The starting design was a 71-residue minibinder directed at a bacterial AMP-activated protein kinase glycogen-binding domain-containing protein. All structures and outcomes described here were computed predictions, and none was measured in a laboratory.

Target sequence, possibly a single domain of the protein: MVSGRRRLAALALAAFAGACAPRATVRAPGQASTQGAPAPTVFAFRGPADAVALRGTMTGWDAVPLEREGDRFVLAISLASGRYEYRFEVRRGAELRIVLPEDAERVDDGFGGENAVLRVP

Starting binder sequence: MRERDEIIEEIRQLRAELDRLAGLPFPYVRLRNELDKNRDLLRDAEDEGFRVEVEIYEEDGRWRYILSLEQ

Predicted starting complex, target first:
């Protein structure tokens, strides 16, 4: 099929040989808690940015800002067990980018791009 | 929960908003975010028997989109 369409997924997987590459990470609890509040899931971004936000099924796709803490941006959320799709939005100057953690499971977003998948036990 | 006529009208409104957003800075992110906010509408259209085609793509250095309903 010859098409004038282009999808961003291939660019998102481009290899960078940079040792200082920006890095998004997500740390979910290792196991579900049945006592008290669930342990939080931590979304973090380290790298140059003026602002960072989370969007995903857990946010109704609204931007939820991460807070700067030292050399990174962090958001801790208590999430029920389940499967979530998400992405980071990273603003720096005149640029706004979608960023996925390098090691995240990826899924088609249904629109020609990709989202990351988070599974919370 | 949406009726057929309601879906048609809401898709027209969504197209108008996508057209506007495509003309602003960061069009890829804006188009993507707006489509995400309307996933329930798109699902309702599929449930009512429409074939929904949706895609964001780059053509000639510009971000564009497809959003169409077919019976």

The binder lay with its second helix across the target's strands and neighbouring loops. At one end, binder Phe26, Tyr28 and Val29 covered a hydrophobic patch around target Leu96 and Ile98. In the middle, binder Arg32, Asn33 and Asp36 met a more polar surface that included target Arg87 and Asp109. At the other end, binder Leu35, Arg39, Leu42, Val54 and Ile56 gathered around target Phe111, which also shared a backbone hydrogen bond with binder Ile56. Each mutant was made from, and compared with, the best design so far, termed the baseline.

The Leu42→Trp/Glu58→Asp mutant ranked far lower than the starting design and could not be placed reliably on the target. Leu42, in the second helix, had rested against target Phe111, whereas Glu58, in the first strand, had no persistent partner. Crowding by the bulky indole was therefore the likelier cause, although the substitutions were not separated.

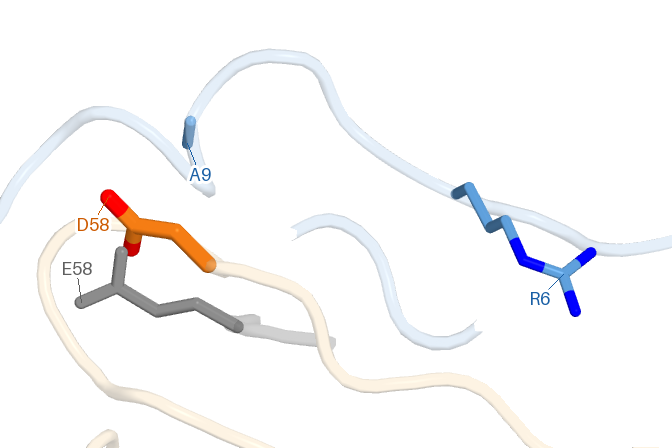
Glu58→Asp is shown near target Arg6 and Ala9, with the old side chain in gray, the new one in orange and target residues in blue. Dashes in these pictures mark polar contacts in a single prediction; the text goes by what most predictions agree on, which may be fewer bonds.

With Arg32→Gln, computed binding went down sharply. In the baseline, this helical arginine formed a salt bridge with target Asp109, hydrogen-bonded to target Asn115 and the Glu114 backbone, and lay against target Arg87 and Ile98. The mutant had no dependable pose. Glutamine, being shorter and uncharged, probably could not sustain that network, even though it removed a positive charge from beside target Arg87.

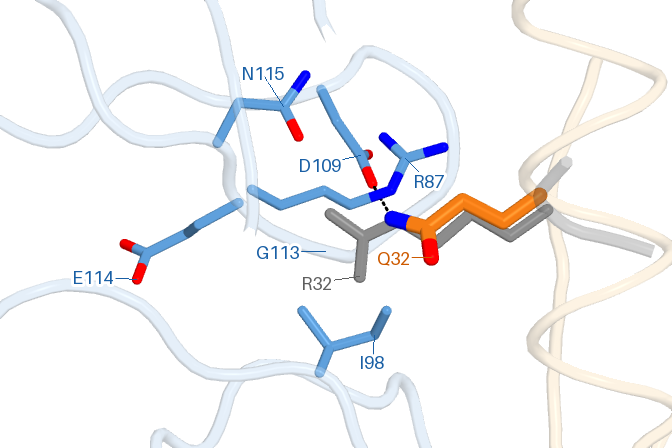
Arg32→Gln is shown with target Arg87, Ile98, Asp109, Glu114 and Asn115.

Leu35→Ile was predicted to be strongly deleterious. Leu35 had reached from the second helix to target Phe111, and its replacement left the binding mode uncertain. Isoleucine is similarly hydrophobic but branches closer to the backbone, which suggested that side-chain shape or compatibility with the helix mattered here.

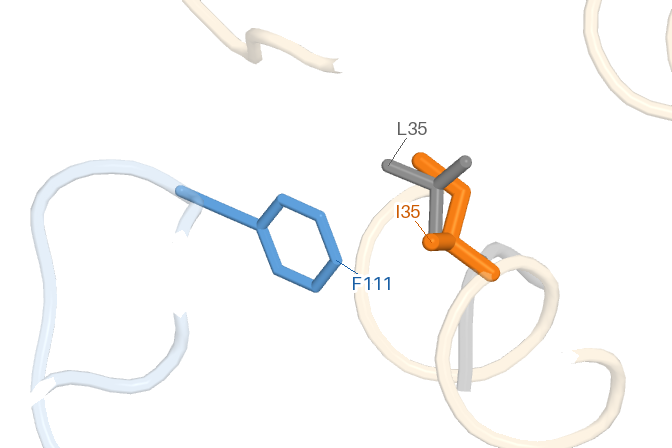
Leu35→Ile appears beside target Phe111.

The Asp36→His/Val54→Ala mutant ranked far higher and became the baseline. Asp36, in the second helix, had touched target Trp61 and formed a salt bridge with target Arg87. His36 kept the tryptophan contact, added packing against target Asp109 and Phe111, and hydrogen-bonded to target Arg87 and Asn115. On the first strand, Ala54 still met target Phe111. Binder Arg39 also gained a salt bridge with target Glu85, while binder Ile56 lost its packing against target Phe111. An imidazole ring plausibly suited this mixed aromatic and polar site, but the gain could not be assigned to either substitution alone.

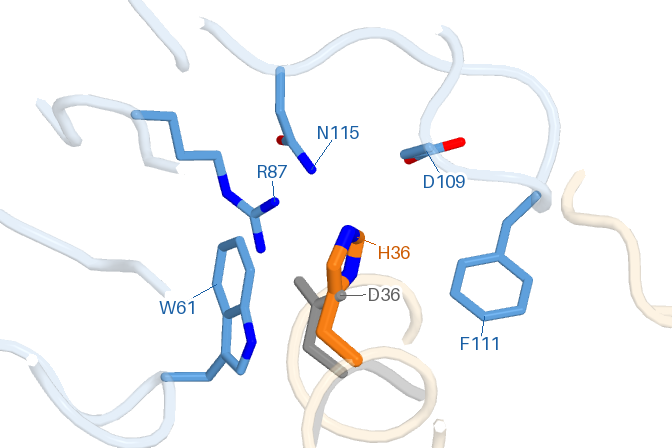
Asp36→His is shown among target Trp61, Arg87, Asp109, Phe111 and Asn115.

Glu3→Thr was predicted to be beneficial and was carried forward. Neither side chain at this N-terminal loop position engaged the target consistently. Elsewhere, binder His36 came to rest against target Arg87, and binder Lys37 against target Asp62. The contacts did not explain how the substitution produced these changes.

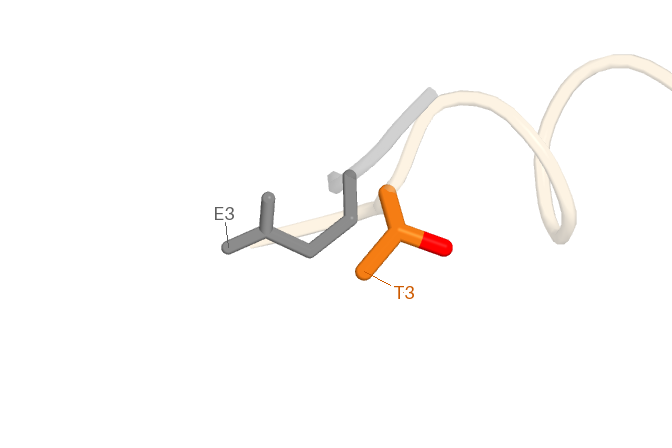
Glu3→Thr is shown with no target residue near enough to be drawn.

Ala54→Gly sent computed binding far down. Alanine had packed against target Phe111, whereas glycine only grazed target Gly110 and Phe111, and binder His36 lost its packing with target Arg87. Removing the methyl group probably left a gap and may also have made the strand more flexible.

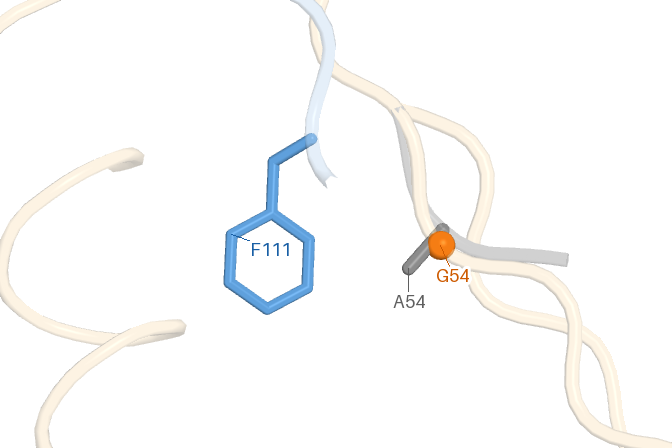
Ala54→Gly appears next to target Phe111.

The Ala54→Met mutant also ranked much lower. Methionine still contacted target Phe111, but binder Arg32 and His36 no longer packed against target Arg87, nor binder Lys37 against target Asp62. The long side chain may have disturbed the seating of the helix. Together with the glycine result, this suggested a space suited to a small side chain.

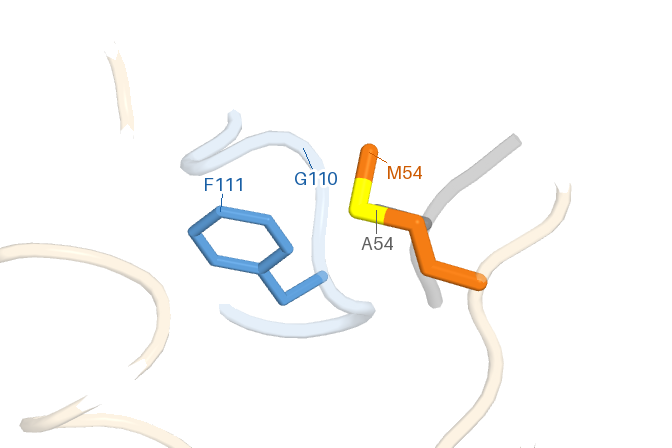
Ala54→Met is shown with target Gly110 and Phe111.

With Asn33→Thr, computed binding went up, and this mutant became the baseline. Asn33, in the second helix, had lain against target Arg55 and hydrogen-bonded to target Arg87 and Glu89. Thr33 kept the arginine contacts, gave up the bond to target Glu89 and reached target Trp61. Binder Arg32 now packed against target Gly113 instead of Arg87, and the packing gained with Glu3→Thr disappeared. Threonine offers both a hydroxyl and a methyl group, which may have suited a site bordered by charged and aromatic residues.

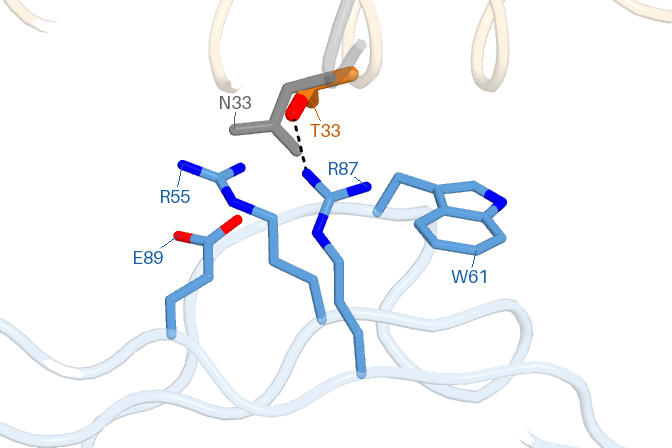
Asn33→Thr is shown among target Arg55, Trp61, Arg87 and Glu89.

Phe26→His was predicted to be highly deleterious. From the loop preceding the second helix, Phe26 had covered target Ala94, Glu95 and Leu96, and no reliable arrangement emerged for the mutant. The smaller, more polar ring probably matched this patch less well than a phenyl group.

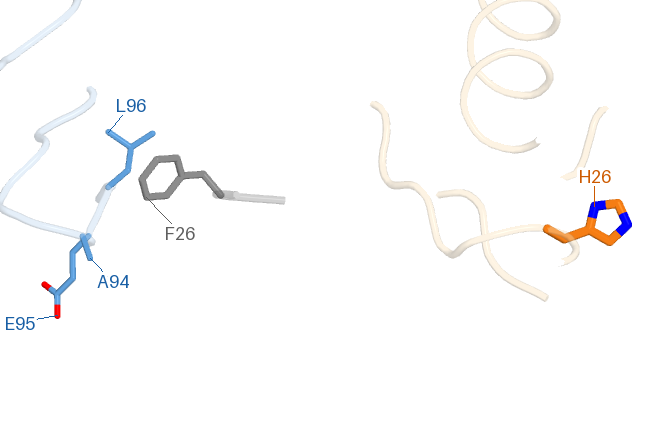
Phe26→His is shown near target Ala94, Glu95 and Leu96, with the mutant overlaid on the baseline pose.

Arg32→Gln, repeated on the updated baseline, again ranked far lower. Arginine had retained its salt bridge with target Asp109 and its hydrogen bonds to target Glu114 and Asn115, and without it the binder's placement was once more uncertain. The substitutions accepted in the meantime had evidently not relieved the dependence on this residue.

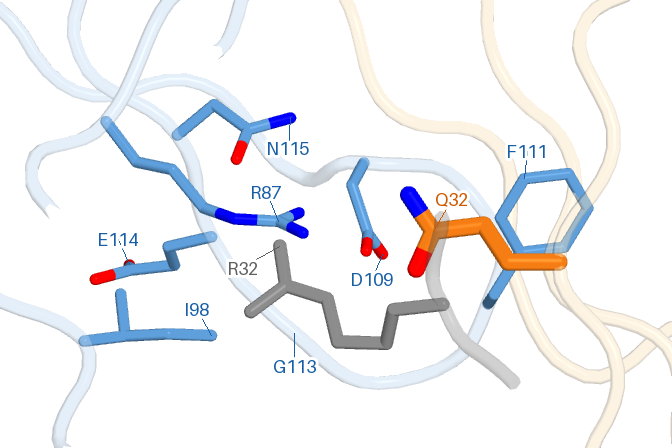
Arg32→Gln is overlaid on the baseline pose among target Arg87, Ile98, Asp109, Gly113, Glu114 and Asn115.

For Phe26→Trp, computed binding went down steeply. The pose shifted, and Trp26 made no lasting contact to replace those of phenylalanine with target Ala94, Glu95 and Leu96. Binder Arg32 also lost its packing with target Gly113, and binder His36 its hydrogen bond to target Asn115. Since histidine and tryptophan both fared poorly, the site appeared to select for ring size and polarity as well as aromatic character.

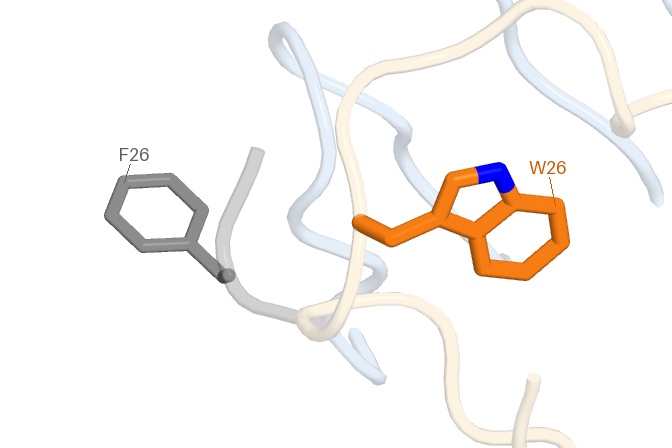
Phe26→Trp is shown with the baseline binder overlaid on the new pose and no target residue near enough to be drawn.

The Leu42→Asp mutant ranked much lower than the baseline. Aspartate scarcely reached target Phe111, against which leucine had packed. Binder Ile56 regained packing with that residue, while binder Arg32 lost its contact with target Gly113. A short, charged side chain was presumably a poor neighbour for the nonpolar ring.

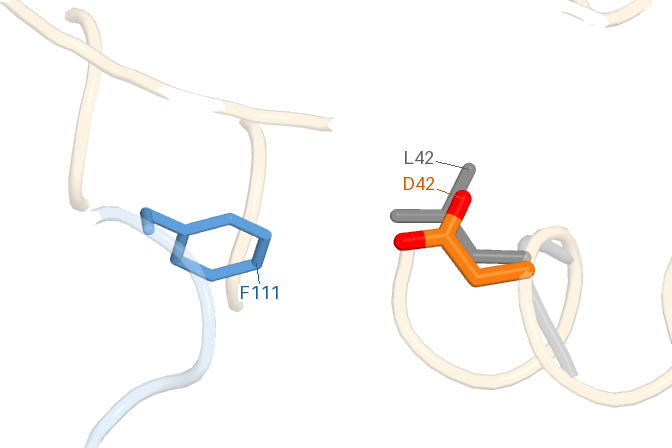
Leu42→Asp appears beside target Phe111, with the baseline binder overlaid on the new pose.

Arg32→Tyr was predicted to be severely deleterious, and the mutant gave no well-defined complex. Tyrosine is large and can donate a hydrogen bond, but it cannot form arginine's salt bridge with target Asp109. Taken with the glutamine results, this pointed to a need for both the charge and the reach of the guanidinium group.

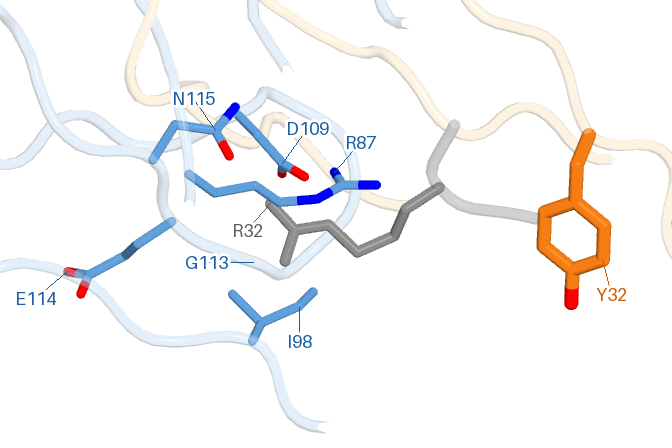
Arg32→Tyr is overlaid on the baseline pose with target Arg87, Ile98, Asp109, Glu114 and Asn115.

Lys37→Arg/Ala54→Val ranked lower. Lys37, in the second helix, had touched target Trp61 and formed a salt bridge with target Asp62. Arg37 kept these interactions and added a hydrogen bond to the target Trp61 backbone, but brought its positive charge close to target Arg55. Val54, like alanine, contacted target Phe111. Charge repulsion, extra bulk on the strand, or both could have accounted for the decline.

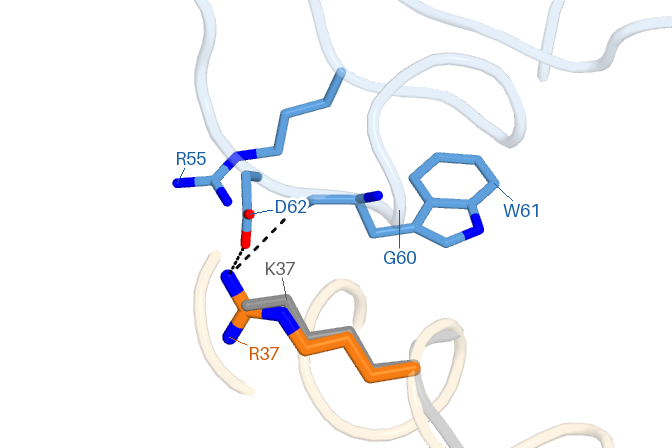
Lys37→Arg is shown with target Arg55, Gly60, Trp61 and Asp62, with the baseline binder overlaid on the new pose.

With Phe26→His/Glu55→Arg, computed binding went far down, and no trustworthy pose was obtained. Glu55, on the first strand, had only brushed target Phe111, whereas Phe26 had covered the patch at target Leu96. Phe26→His alone had already caused a similar loss, so the effect of Glu55→Arg remained unknown.

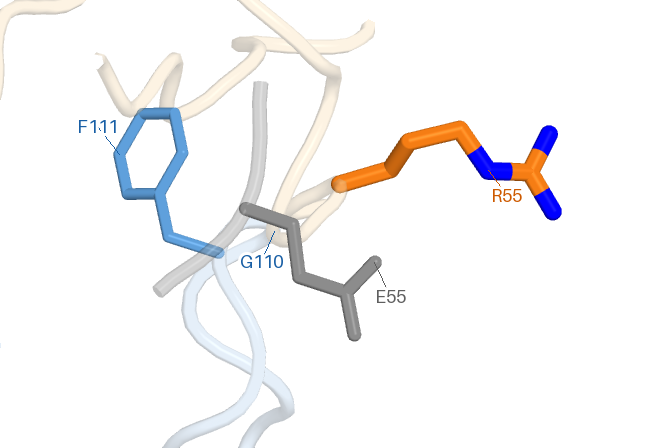
Glu55→Arg appears near target Gly110 and Phe111, with the mutant overlaid on the baseline pose.

Arg39→Tyr was predicted to be deleterious. At this position in the second helix, tyrosine preserved the packing against target Phe111 and the hydrogen bond to the target Asp109 backbone, but not the salt bridge with target Glu85. Binder His36 also lost its hydrogen bond to target Asn115, while binder Ile56 gained packing with target Phe111. The missing charge pair was a likely contributor, and the retained contacts may have limited the cost.

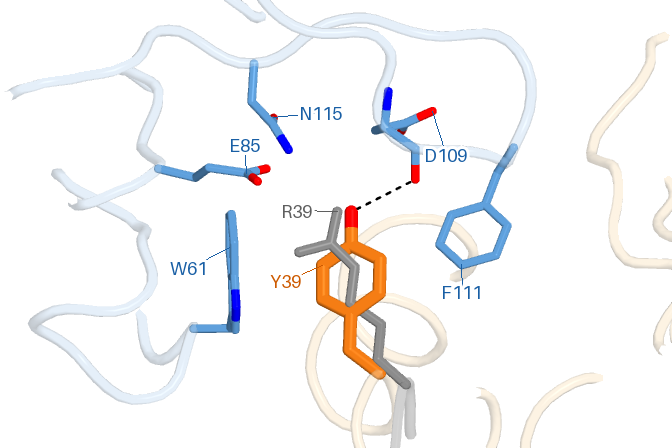
Arg39→Tyr is shown among target Trp61, Glu85, Asp109, Phe111 and Asn115.

The Tyr28→Trp mutant ranked far lower. Tyr28, near the start of the second helix, had rested on target Ile98, and the mutant could not be positioned with confidence. The larger indole may not have fitted, although the contacts did not account for so large an effect.

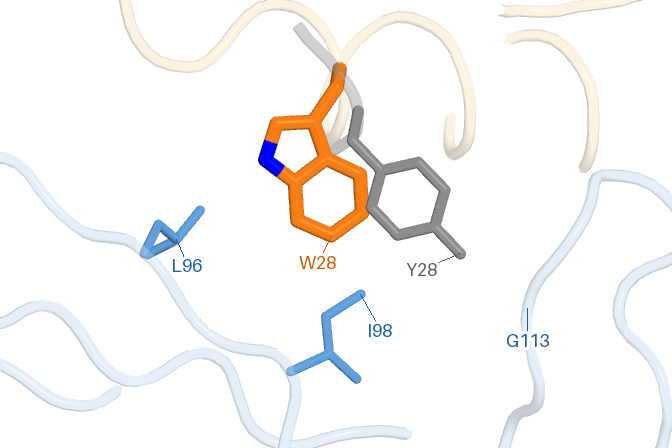
Tyr28→Trp is shown with target Leu96, Ile98 and Gly113.

Val29→Ile was predicted to be neutral, and the baseline was retained. From the second helix, isoleucine maintained valine's packing against target Leu96 and Ile98 and additionally touched target Arg97. The site seemed to have room for the extra carbon without gaining from it.

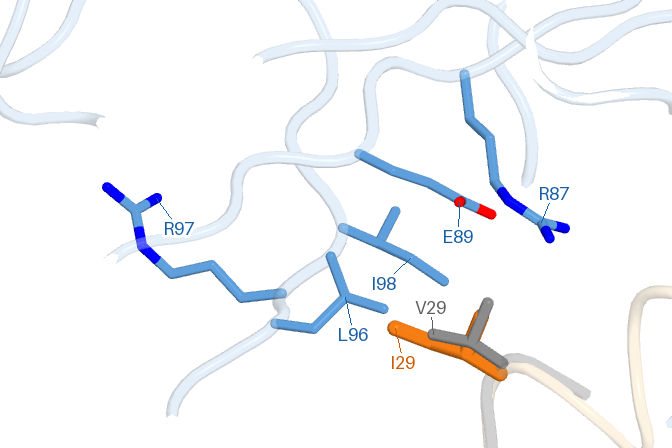
Val29→Ile appears with target Arg87, Glu89, Leu96, Arg97 and Ile98.

The best design overall carried Glu3→Thr/Asn33→Thr/Asp36→His/Val54→Ala. It ranked far higher than the starting design, and its interface was predicted with confidence.

Final binder sequence: MRTRDEIIEEIRQLRAELDRLAGLPFPYVRLRTELHKNRDLLRDAEDEGFRVEAEIYEEDGRWRYILSLEQ

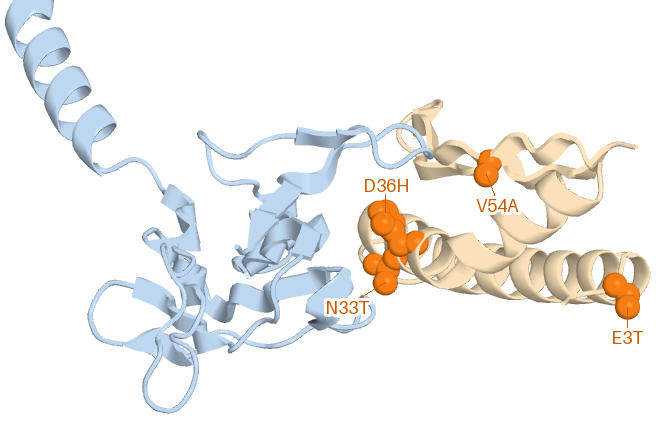
The whole final complex is shown with the target in pale blue, the binder in pale orange and the side chains that differ from the start as orange spheres.

Taken together, the predictions favored a helix with a polar centre flanked by closely fitted hydrophobic contacts. In the centre, they favored binder Arg32 paired with target Asp109, binder Arg39 paired with target Glu85, and binder Thr33 between target Trp61 and Arg87. Binder His36, facing target Trp61 and Asn115, was favored in combination with Ala54. On one flank, the patch at target Leu96 and Ile98 was best served by phenylalanine at binder position 26, tyrosine at 28 and valine or isoleucine at 29. On the other, target Phe111 was best enclosed by leucines at binder positions 35 and 42 and alanine at 54, with a backbone hydrogen bond from binder Ile56. Binder Thr3 was also preferred, for no evident structural reason. The predictions argued against removing either arginine's charge, enlarging the aromatic residues to tryptophan, putting polar side chains on the hydrophobic flanks, or changing the size or branching of the residues fitted around target Phe111.